The starting design is an 82-residue minibinder against a LytTR family transcriptional regulator from Bacillota. A short strand at its N-terminus lies along a target strand, while its first and third helices rest on the target's C-terminal helix. Nothing here is measured in a lab: the structures are modelled, and each effect is called from a computed assessment of the interface.

Target: MSCDDIVYFEKKGRQAVIHTISENFKANMTTEEIWKQLDDKVFAHIHVSYIINLGHIRAIDGDEVVMDNEERLLIARSHKQNLKEKHMEFVRRMV

Starting design: MRYKWYDTLSELLGENEERFNRAPLSPAQRRELRALLRDIRRFLRRIRAAMDAGDDAAAQANLDDFLRVARRFVSDINRYVA

In silico complex, binder last:
């Protein structure tokens, strides 16, 4: 499974759901453990429950991010500025 | 799909416009970079129009063009002010 296929990770207690472009998988790891292994130039926390792939953002709409799989995820108020900064850095690296 | 990256791209353009305004450029360099900024602004408008129309292929094509011209702008202004 390539990181490019992953849309976001969702916290489910002591497990995480890996949401991909096609299907979802469960991991027997917490999102905190997963985060330690992720490239923080590609992934960002937007909520205690969500770590998203910056390359799969379709839109940012108020307090929600719309992902490429059409799911809408809540952006916690405390994460809004960090998401904006990380997405700008992500896009700037493409330039 | 309506606003894929639109706000982020708009802010990137604003940063590039501010660099352009402050840079010590010759008249020829200024004319070149202004033309590139015009093209970048045009592609950004086309991205929004394509998204509003639900035309994903056009949105992607205009995004690719936006990035291509933005890279050229950054490369040229870095060289001119180095």
């Amino acid at each position: 499974m390539s990181c490019d296929d992953i849309v976001y990770f969702e916290k489910k207690g002591r497990q995480a759901v890996i949401h991909t472009i096609s299907e979802n998988f469960k991991a027997n790891m917490t999102t905190e453990e997963i985060w330690k292994q992720l490239d923080d130039k590609v992934f960002a926390h937007i909520h205690v429950s969500y770590i998203i792939n910056l390359g799969h953002i379709r839109a940012i709409d108020g307090d929600e991010v719309v992902m490429d799989n059409e799911e809408r995820l809540l952006i916690a108020r405390s994460h809004k500025q960090n998401l904006k900064e990380k997405h700008m850095e992500f896009v700037r690296r493409m330039v | 799909m309506r606003y894929k990256w639109y706000d982020t791209l708009s802010e990137l353009l604003g940063e590039n416009e501010e660099r352009f305004n402050r840079a010590p450029l010759s008249p020829a360099q200024r004319r070149e970079l202004r033309a590139l900024l015009r093209d970048i602004r045009r592609f950004l408008r086309r991205i929004r129009a394509a998204m509003d129309a639900g035309d994903d292929a056009a949105a992607q094509a205009n995004l690719d063009d936006f990035l291509r011209v933005a890279r050229r702008f950054v490369s040229d202004i870095n060289r001119y002010v180095a």

The binder's Lys4 pairs backbones with target Arg58 and forms a salt bridge to target Asp68. In the first helix, Trp5 and Thr8 sit against target His87 and its neighbours, while Glu11 and Glu15 form salt bridges to target Lys84 and Arg92 respectively. From the third helix, Leu67, Ala70, Arg71 and Val74 cover target Met94 and Val95. Each design is built on and compared with the template, meaning the best design so far.

If Y3F is applied to the binder, predicted binding stays flat. Tyr3, in the binder's strand, only grazes target Arg58 and Ala59, and Phe3 is just as loose beside target Ala59 and Ile60. The hydroxyl appears to have little to do in this pose. The starting design remains the template.

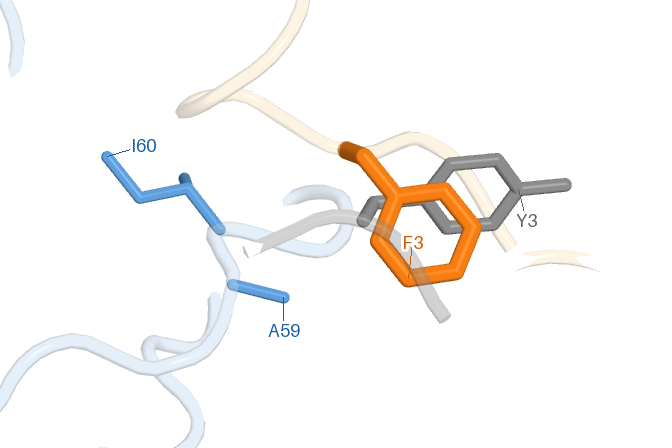
Y3F beside target Ala59 and Ile60, with the old side chain gray, the new one orange and target residues blue. Throughout, dashed lines are the polar contacts of just the one model drawn; the text goes by what most predictions agree on, which may be fewer bonds.

The K4Y+T8A+L67F variant is predicted to bind more tightly than the template. Tyr4 gives up the lysine's strand pairing and salt bridge, settling against target Ile60, Lys84 and His87 and hydrogen bonding to that lysine's backbone. Ala8 loses the threonine's hydrogen bond to target His87 and makes only light contact. In the third helix, Phe67 spans target Val91, Met94 and Val95, where leucine reached just the methionine. The binder's Glu11 also switches its salt bridge to target Arg92. Added aromatic packing plausibly helps, though no single swap can be credited. This design becomes the template.

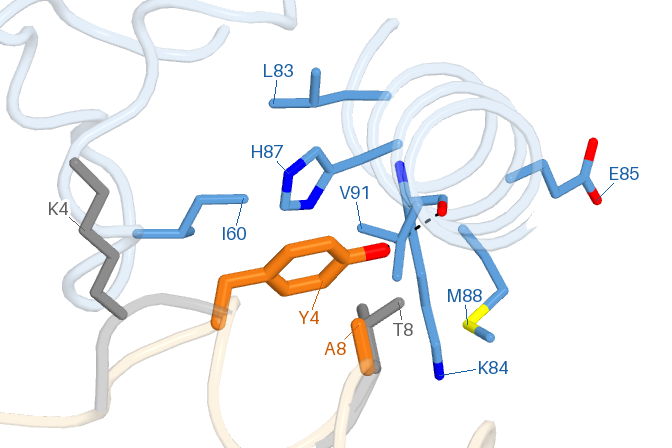
K4Y+T8A, with the old binder laid onto the new pose, near target Ile60, Lys84, His87, Met88 and Val91.

Introducing M1L+E11Q+L12H sharply lowers predicted binding, and the model cannot place the binder with confidence. In the template, Met1 has no stable partner, Glu11 pairs with target Arg92, and Leu12 lies on target Met88, Arg92 and Val95. A polar histidine may suit that largely greasy patch poorly, but the swaps are not separated.

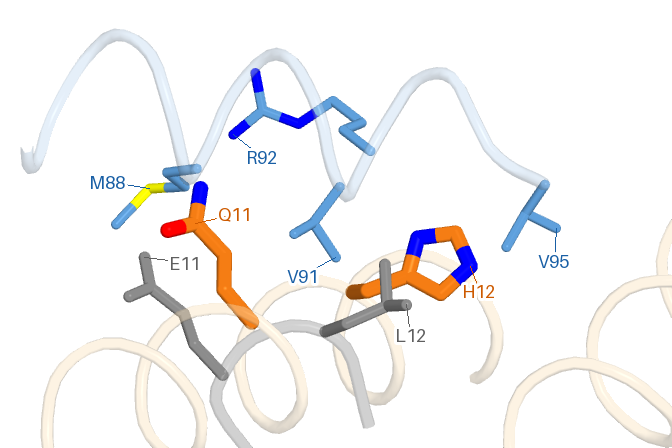
L12H and E11Q near target Met88, Val91, Arg92 and Val95.

Bearing the Y4E swap, the binder is predicted to bind less strongly. Glu4 still touches target Ile60 and His87, but loses both the packing and the backbone hydrogen bond at target Lys84. The likely cost is a carboxylate occupying a partly hydrophobic site that the ring fills better.

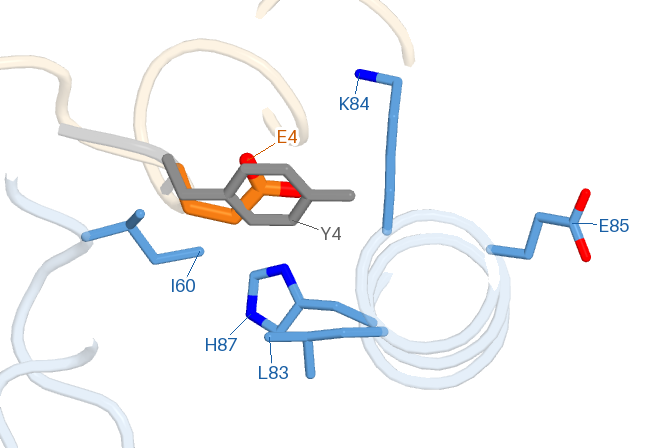
Y4E among target Ile60, Leu83, Lys84, Glu85 and His87.

With M1Y+Y4H+W5S, binding is expected to stay level with the template. The N-terminal contacts rearrange: His4 moves onto target Phe90, Val91 and Met94, roughly where Trp5 sat, while Ser5 and Tyr1 only brush the target's strand. Histidine may be standing in for the lost tryptophan ring, which suggests that this segment can dock in more than one way. The template is unchanged.

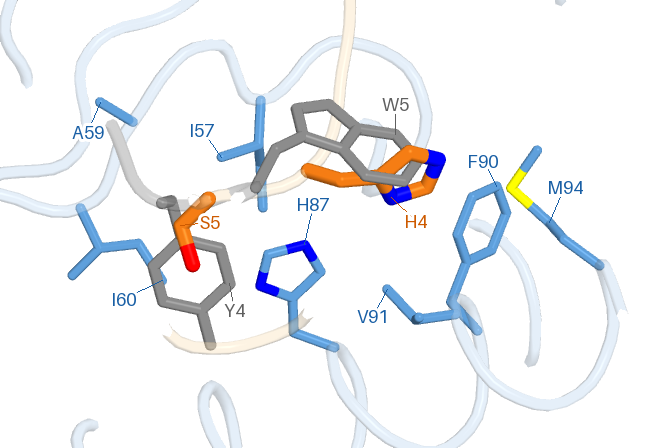
Y4H and W5S, with the old binder laid onto the new pose, near target Ile57, Ile60, His87, Phe90, Val91 and Met94.

Given E11W, the design is expected to fall short of the template. Trp11 lies against target Met88 and Arg92 but cannot form the glutamate's salt bridge, and the binder's Leu12 loses its own contact with that arginine. A bulky ring here may disturb its neighbour's packing.

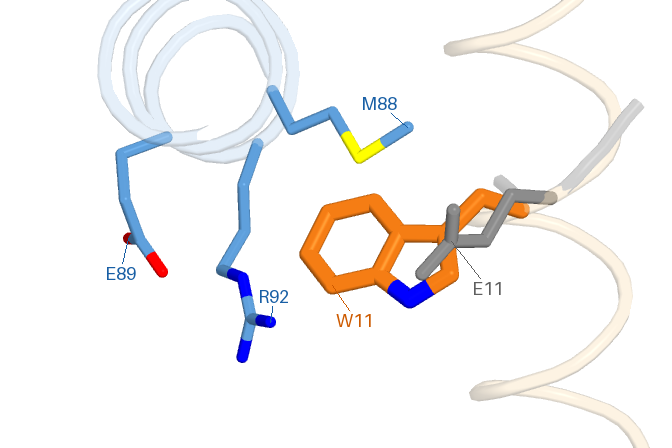
E11W beside target Met88, Glu89 and Arg92.

If R71Y is applied, predicted binding drops steeply, and no reliable pose emerges. The binder's Arg71 hydrogen bonds to the backbone of target Met94 and rests on target Val95. A long, flexible hydrogen-bond donor suits the free carbonyls at the end of a helix, and a rigid tyrosine probably cannot reproduce that reach.

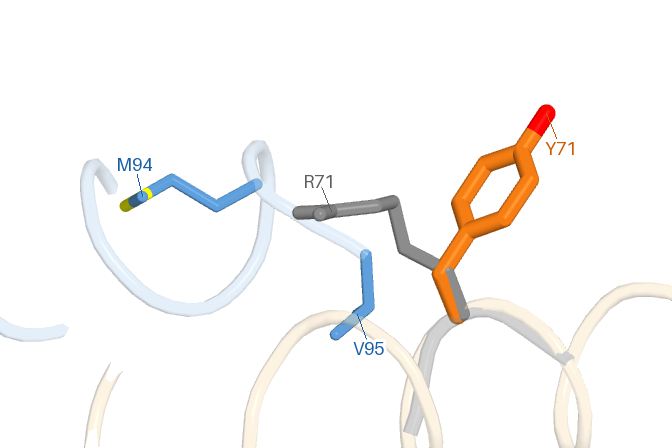
R71Y, laid onto the earlier design's pose, beside target Met94 and Val95.

The Y4T variant is predicted to bind far more tightly than the template. Thr4 itself makes only glancing contact with target Arg58 and Ala59; the larger changes are around it. The binder's Tyr3 takes over the site between target Ile60, Lys84 and His87, reaching target Met88 and hydrogen bonding to the histidine. Binder residues 1, 3 and 5 now pair backbones with target Gly62, Ile60 and Arg58 respectively. Trp5 loses its hydrogen bond to target Ile57, and Glu11 its salt bridge.

Threonine favors strands and, unlike glutamate, leaves the pocket altogether. The gain therefore seems to come from a shift in register that allows both strand pairing and a tyrosine in the pocket. This design becomes the template.

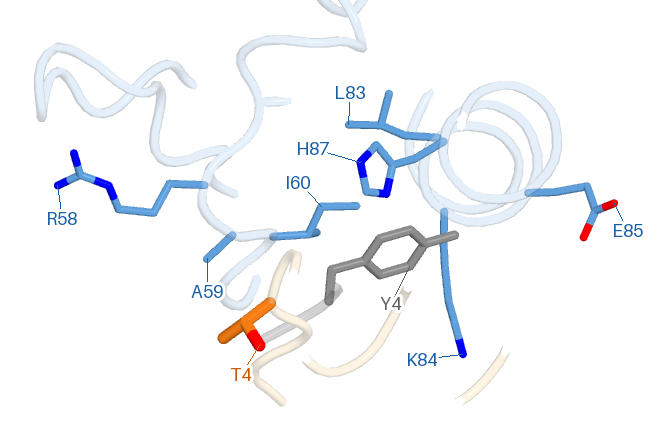
Y4T near target Arg58, Ala59, Ile60, Lys84 and His87.

Introducing M1E+A70G leaves predicted binding intact. Glu1 keeps the hydrogen bond to target Gly62, which uses only the backbone. Gly70 largely loses the alanine's contact with target Val95, while the binder's Arg71 adds packing on target Met94. Neither original side chain looks essential, and the template stays as it is.

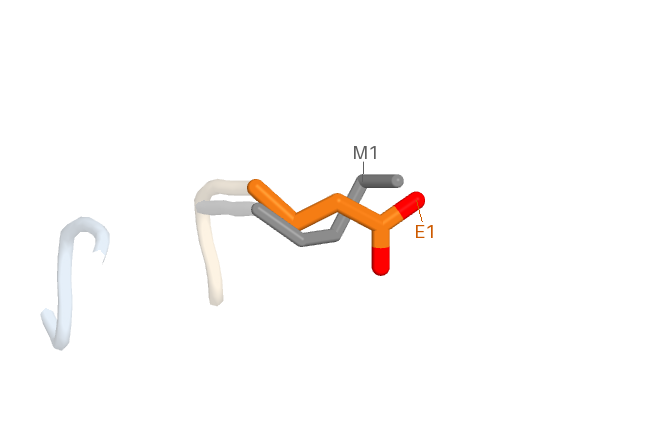
M1E, with no target residue close enough to be drawn.

Bearing E11Y+E15M, the binder is predicted to bind much less strongly, and its placement becomes uncertain. In the template, Glu11 rests on target Met88 and Glu15 supplies the remaining salt bridge to target Arg92. Removing both acids beside that arginine could be responsible, as could another large ring at position 11.

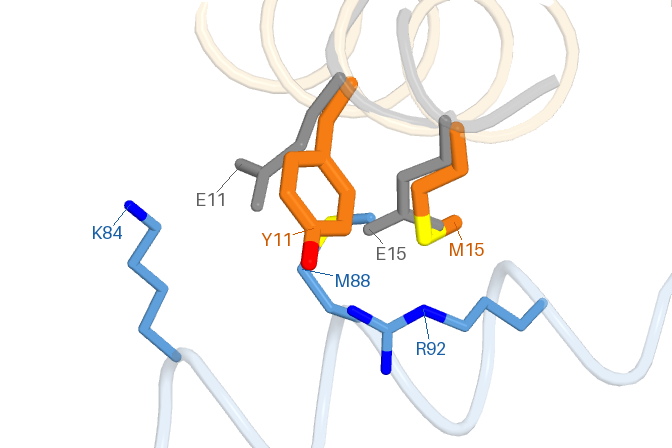
E11Y+E15M, laid onto the earlier design's pose, near target Lys84, Met88 and Arg92.

With A8D+F67L+I77L, binding is expected to decrease greatly. Asp8 gains a hydrogen bond to target His87, but presses a charge against the hydrophobic Met88 and Val91 of the target. Leu67 keeps target Met94 and loses target Val95, while binder position 77 has no stable contact either way. The binder's strand also frays, losing Met1's bond to target Gly62 and Arg2's salt bridge to target Asp61. The blame cannot be divided, but the new hydrogen bond evidently does not make up for the rest.

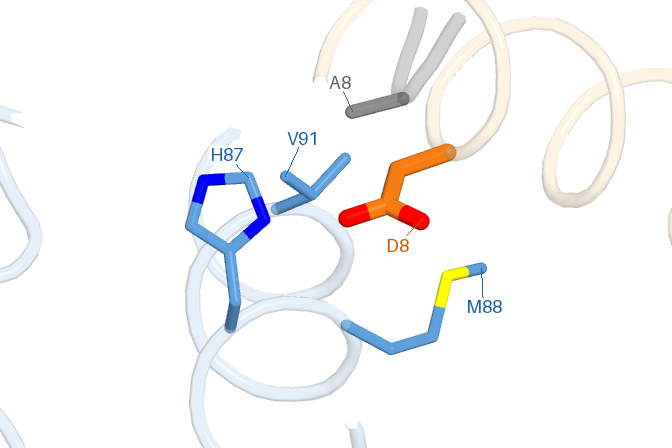
A8D against target His87, Met88 and Val91.

Given Y3A+L12Y+E15S, the design is expected to fall far short of the template, with no dependable pose. Ala3 removes the ring from the pocket, Tyr12 adds bulk where leucine fits against target Val91, Arg92 and Val95, and Ser15 cannot form a salt bridge to that arginine. Any of these could contribute.

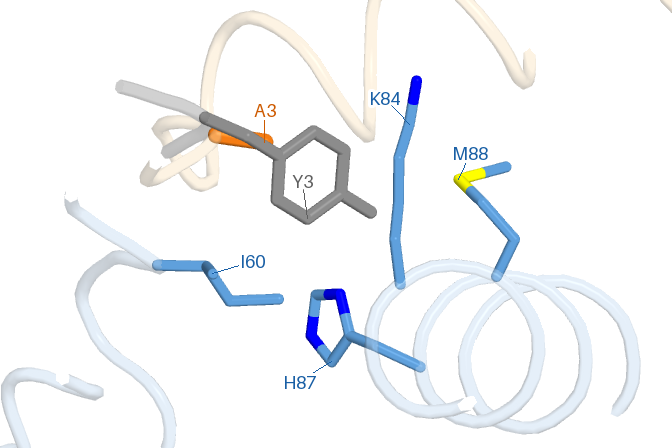
Y3A, laid onto the earlier design's pose, near target Ile60, Lys84, His87 and Met88.

If V74W is applied, predicted binding goes down markedly. Both valine and tryptophan touch target Val95 from the binder's third helix, so the contacts do not explain the loss. The larger side chain may simply be hard to accommodate.

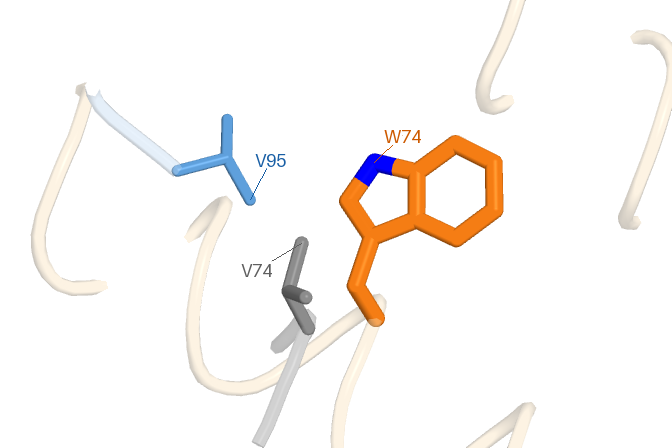
V74W beside target Val95.

The W5F+E11Q variant is predicted to bind more tightly than the template. Phe5 keeps the backbone hydrogen bond to target Arg58, though not the tryptophan's packing on it. Gln11 rests on target Met88 just as the glutamate did, and this template has no salt bridge there to lose. The contacts offer no clear reason for the gain, and neither swap is isolated. The result does make E11Q a less likely cause of the earlier drop with M1L+E11Q+L12H. This design becomes the template.

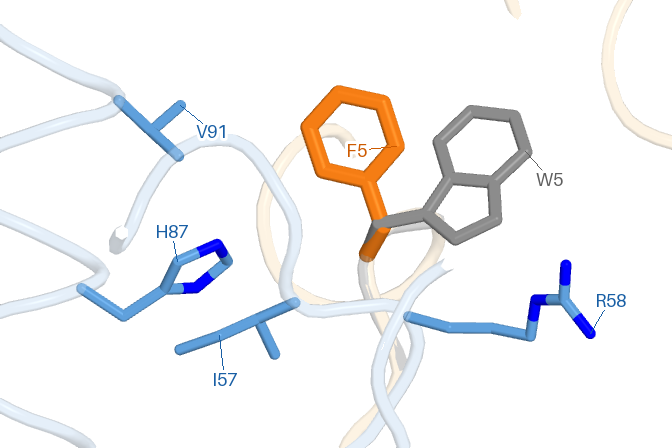
W5F near target Ile57, Arg58, His87 and Val91.

Introducing Y3I lowers predicted binding a great deal. Ile3 preserves the backbone pairing with target Ile60, but its side chain packs only against target Lys84. The tyrosine's packing on target Ile60, His87 and Met88 disappears, along with its hydrogen bond to the histidine and binder Arg2's salt bridge to target Asp61. A short, branched side chain seems unable to fill this pocket.

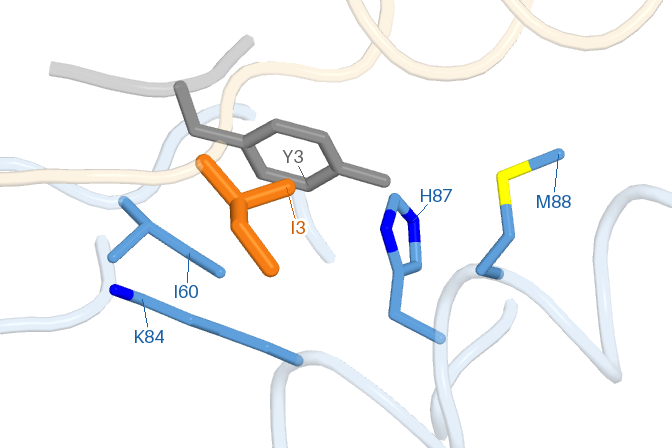
Y3I among target Ile60, Lys84, His87 and Met88.

Bearing the Y3F swap, the binder is predicted to bind less strongly. Phe3 retains the strand pairing and the packing on target Lys84, His87 and Met88, but loses the hydrogen bond to that histidine and the side-chain contact with target Ile60. The same swap is neutral in the starting design, so the hydroxyl appears to matter only once the ring is seated in the pocket.

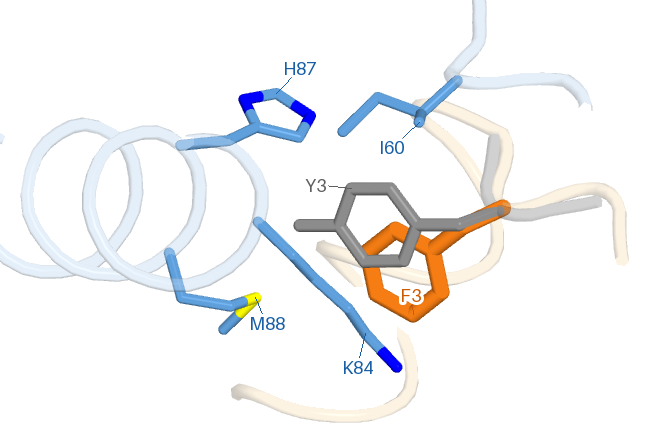
Y3F among target Ile60, Lys84, His87 and Met88.

The best design overall is the template produced by W5F+E11Q. It differs from the start by K4T+W5F+T8A+E11Q+L67F, is predicted to bind far better, and has a confidently modelled interface.

Final design: MRYTFYDALSQLLGENEERFNRAPLSPAQRRELRALLRDIRRFLRRIRAAMDAGDDAAAQANLDDFFRVARRFVSDINRYVA

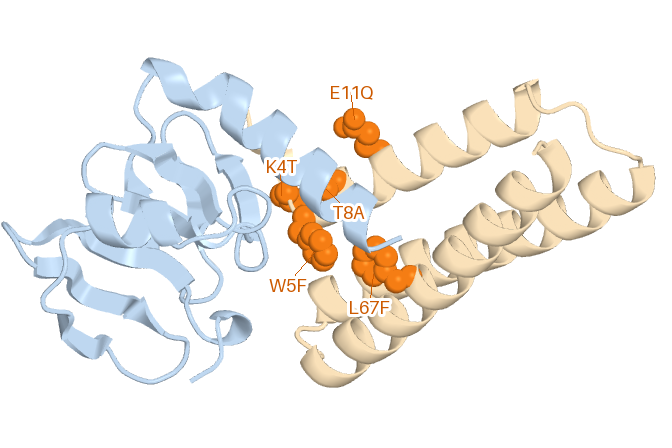
The whole final complex, with the target pale blue, the binder pale orange and side chains that differ from the start as orange spheres.

The predictions favor a binder strand paired along target Arg58, Ile60 and Gly62, with Arg2 reaching target Asp61, although it also lies near the like-charged Arg72 of the target. The key side chain is Tyr3, which fills the pocket formed by target Ile60, Lys84, His87 and Met88 and hydrogen bonds to the histidine. Phenylalanine is less favored there, and isoleucine much less. Threonine at binder position 4 supports this register, while position 1 appears to contribute mainly backbone.

Along the target's helix, the favored design has Phe5, a small Ala8 and Gln11, with Leu12 on target Val91 and Val95 and an acidic Glu15 facing target Arg92. Phe67, Arg71 and a compact Val74 enclose target Met94 and Val95. Evidence for positions 5, 8, 12, 15 and 67 comes only from combined swaps. The predictions argue against large aromatics at binder positions 11, 71 and 74, against an acid in the tyrosine pocket and, more tentatively, against a charge at position 8.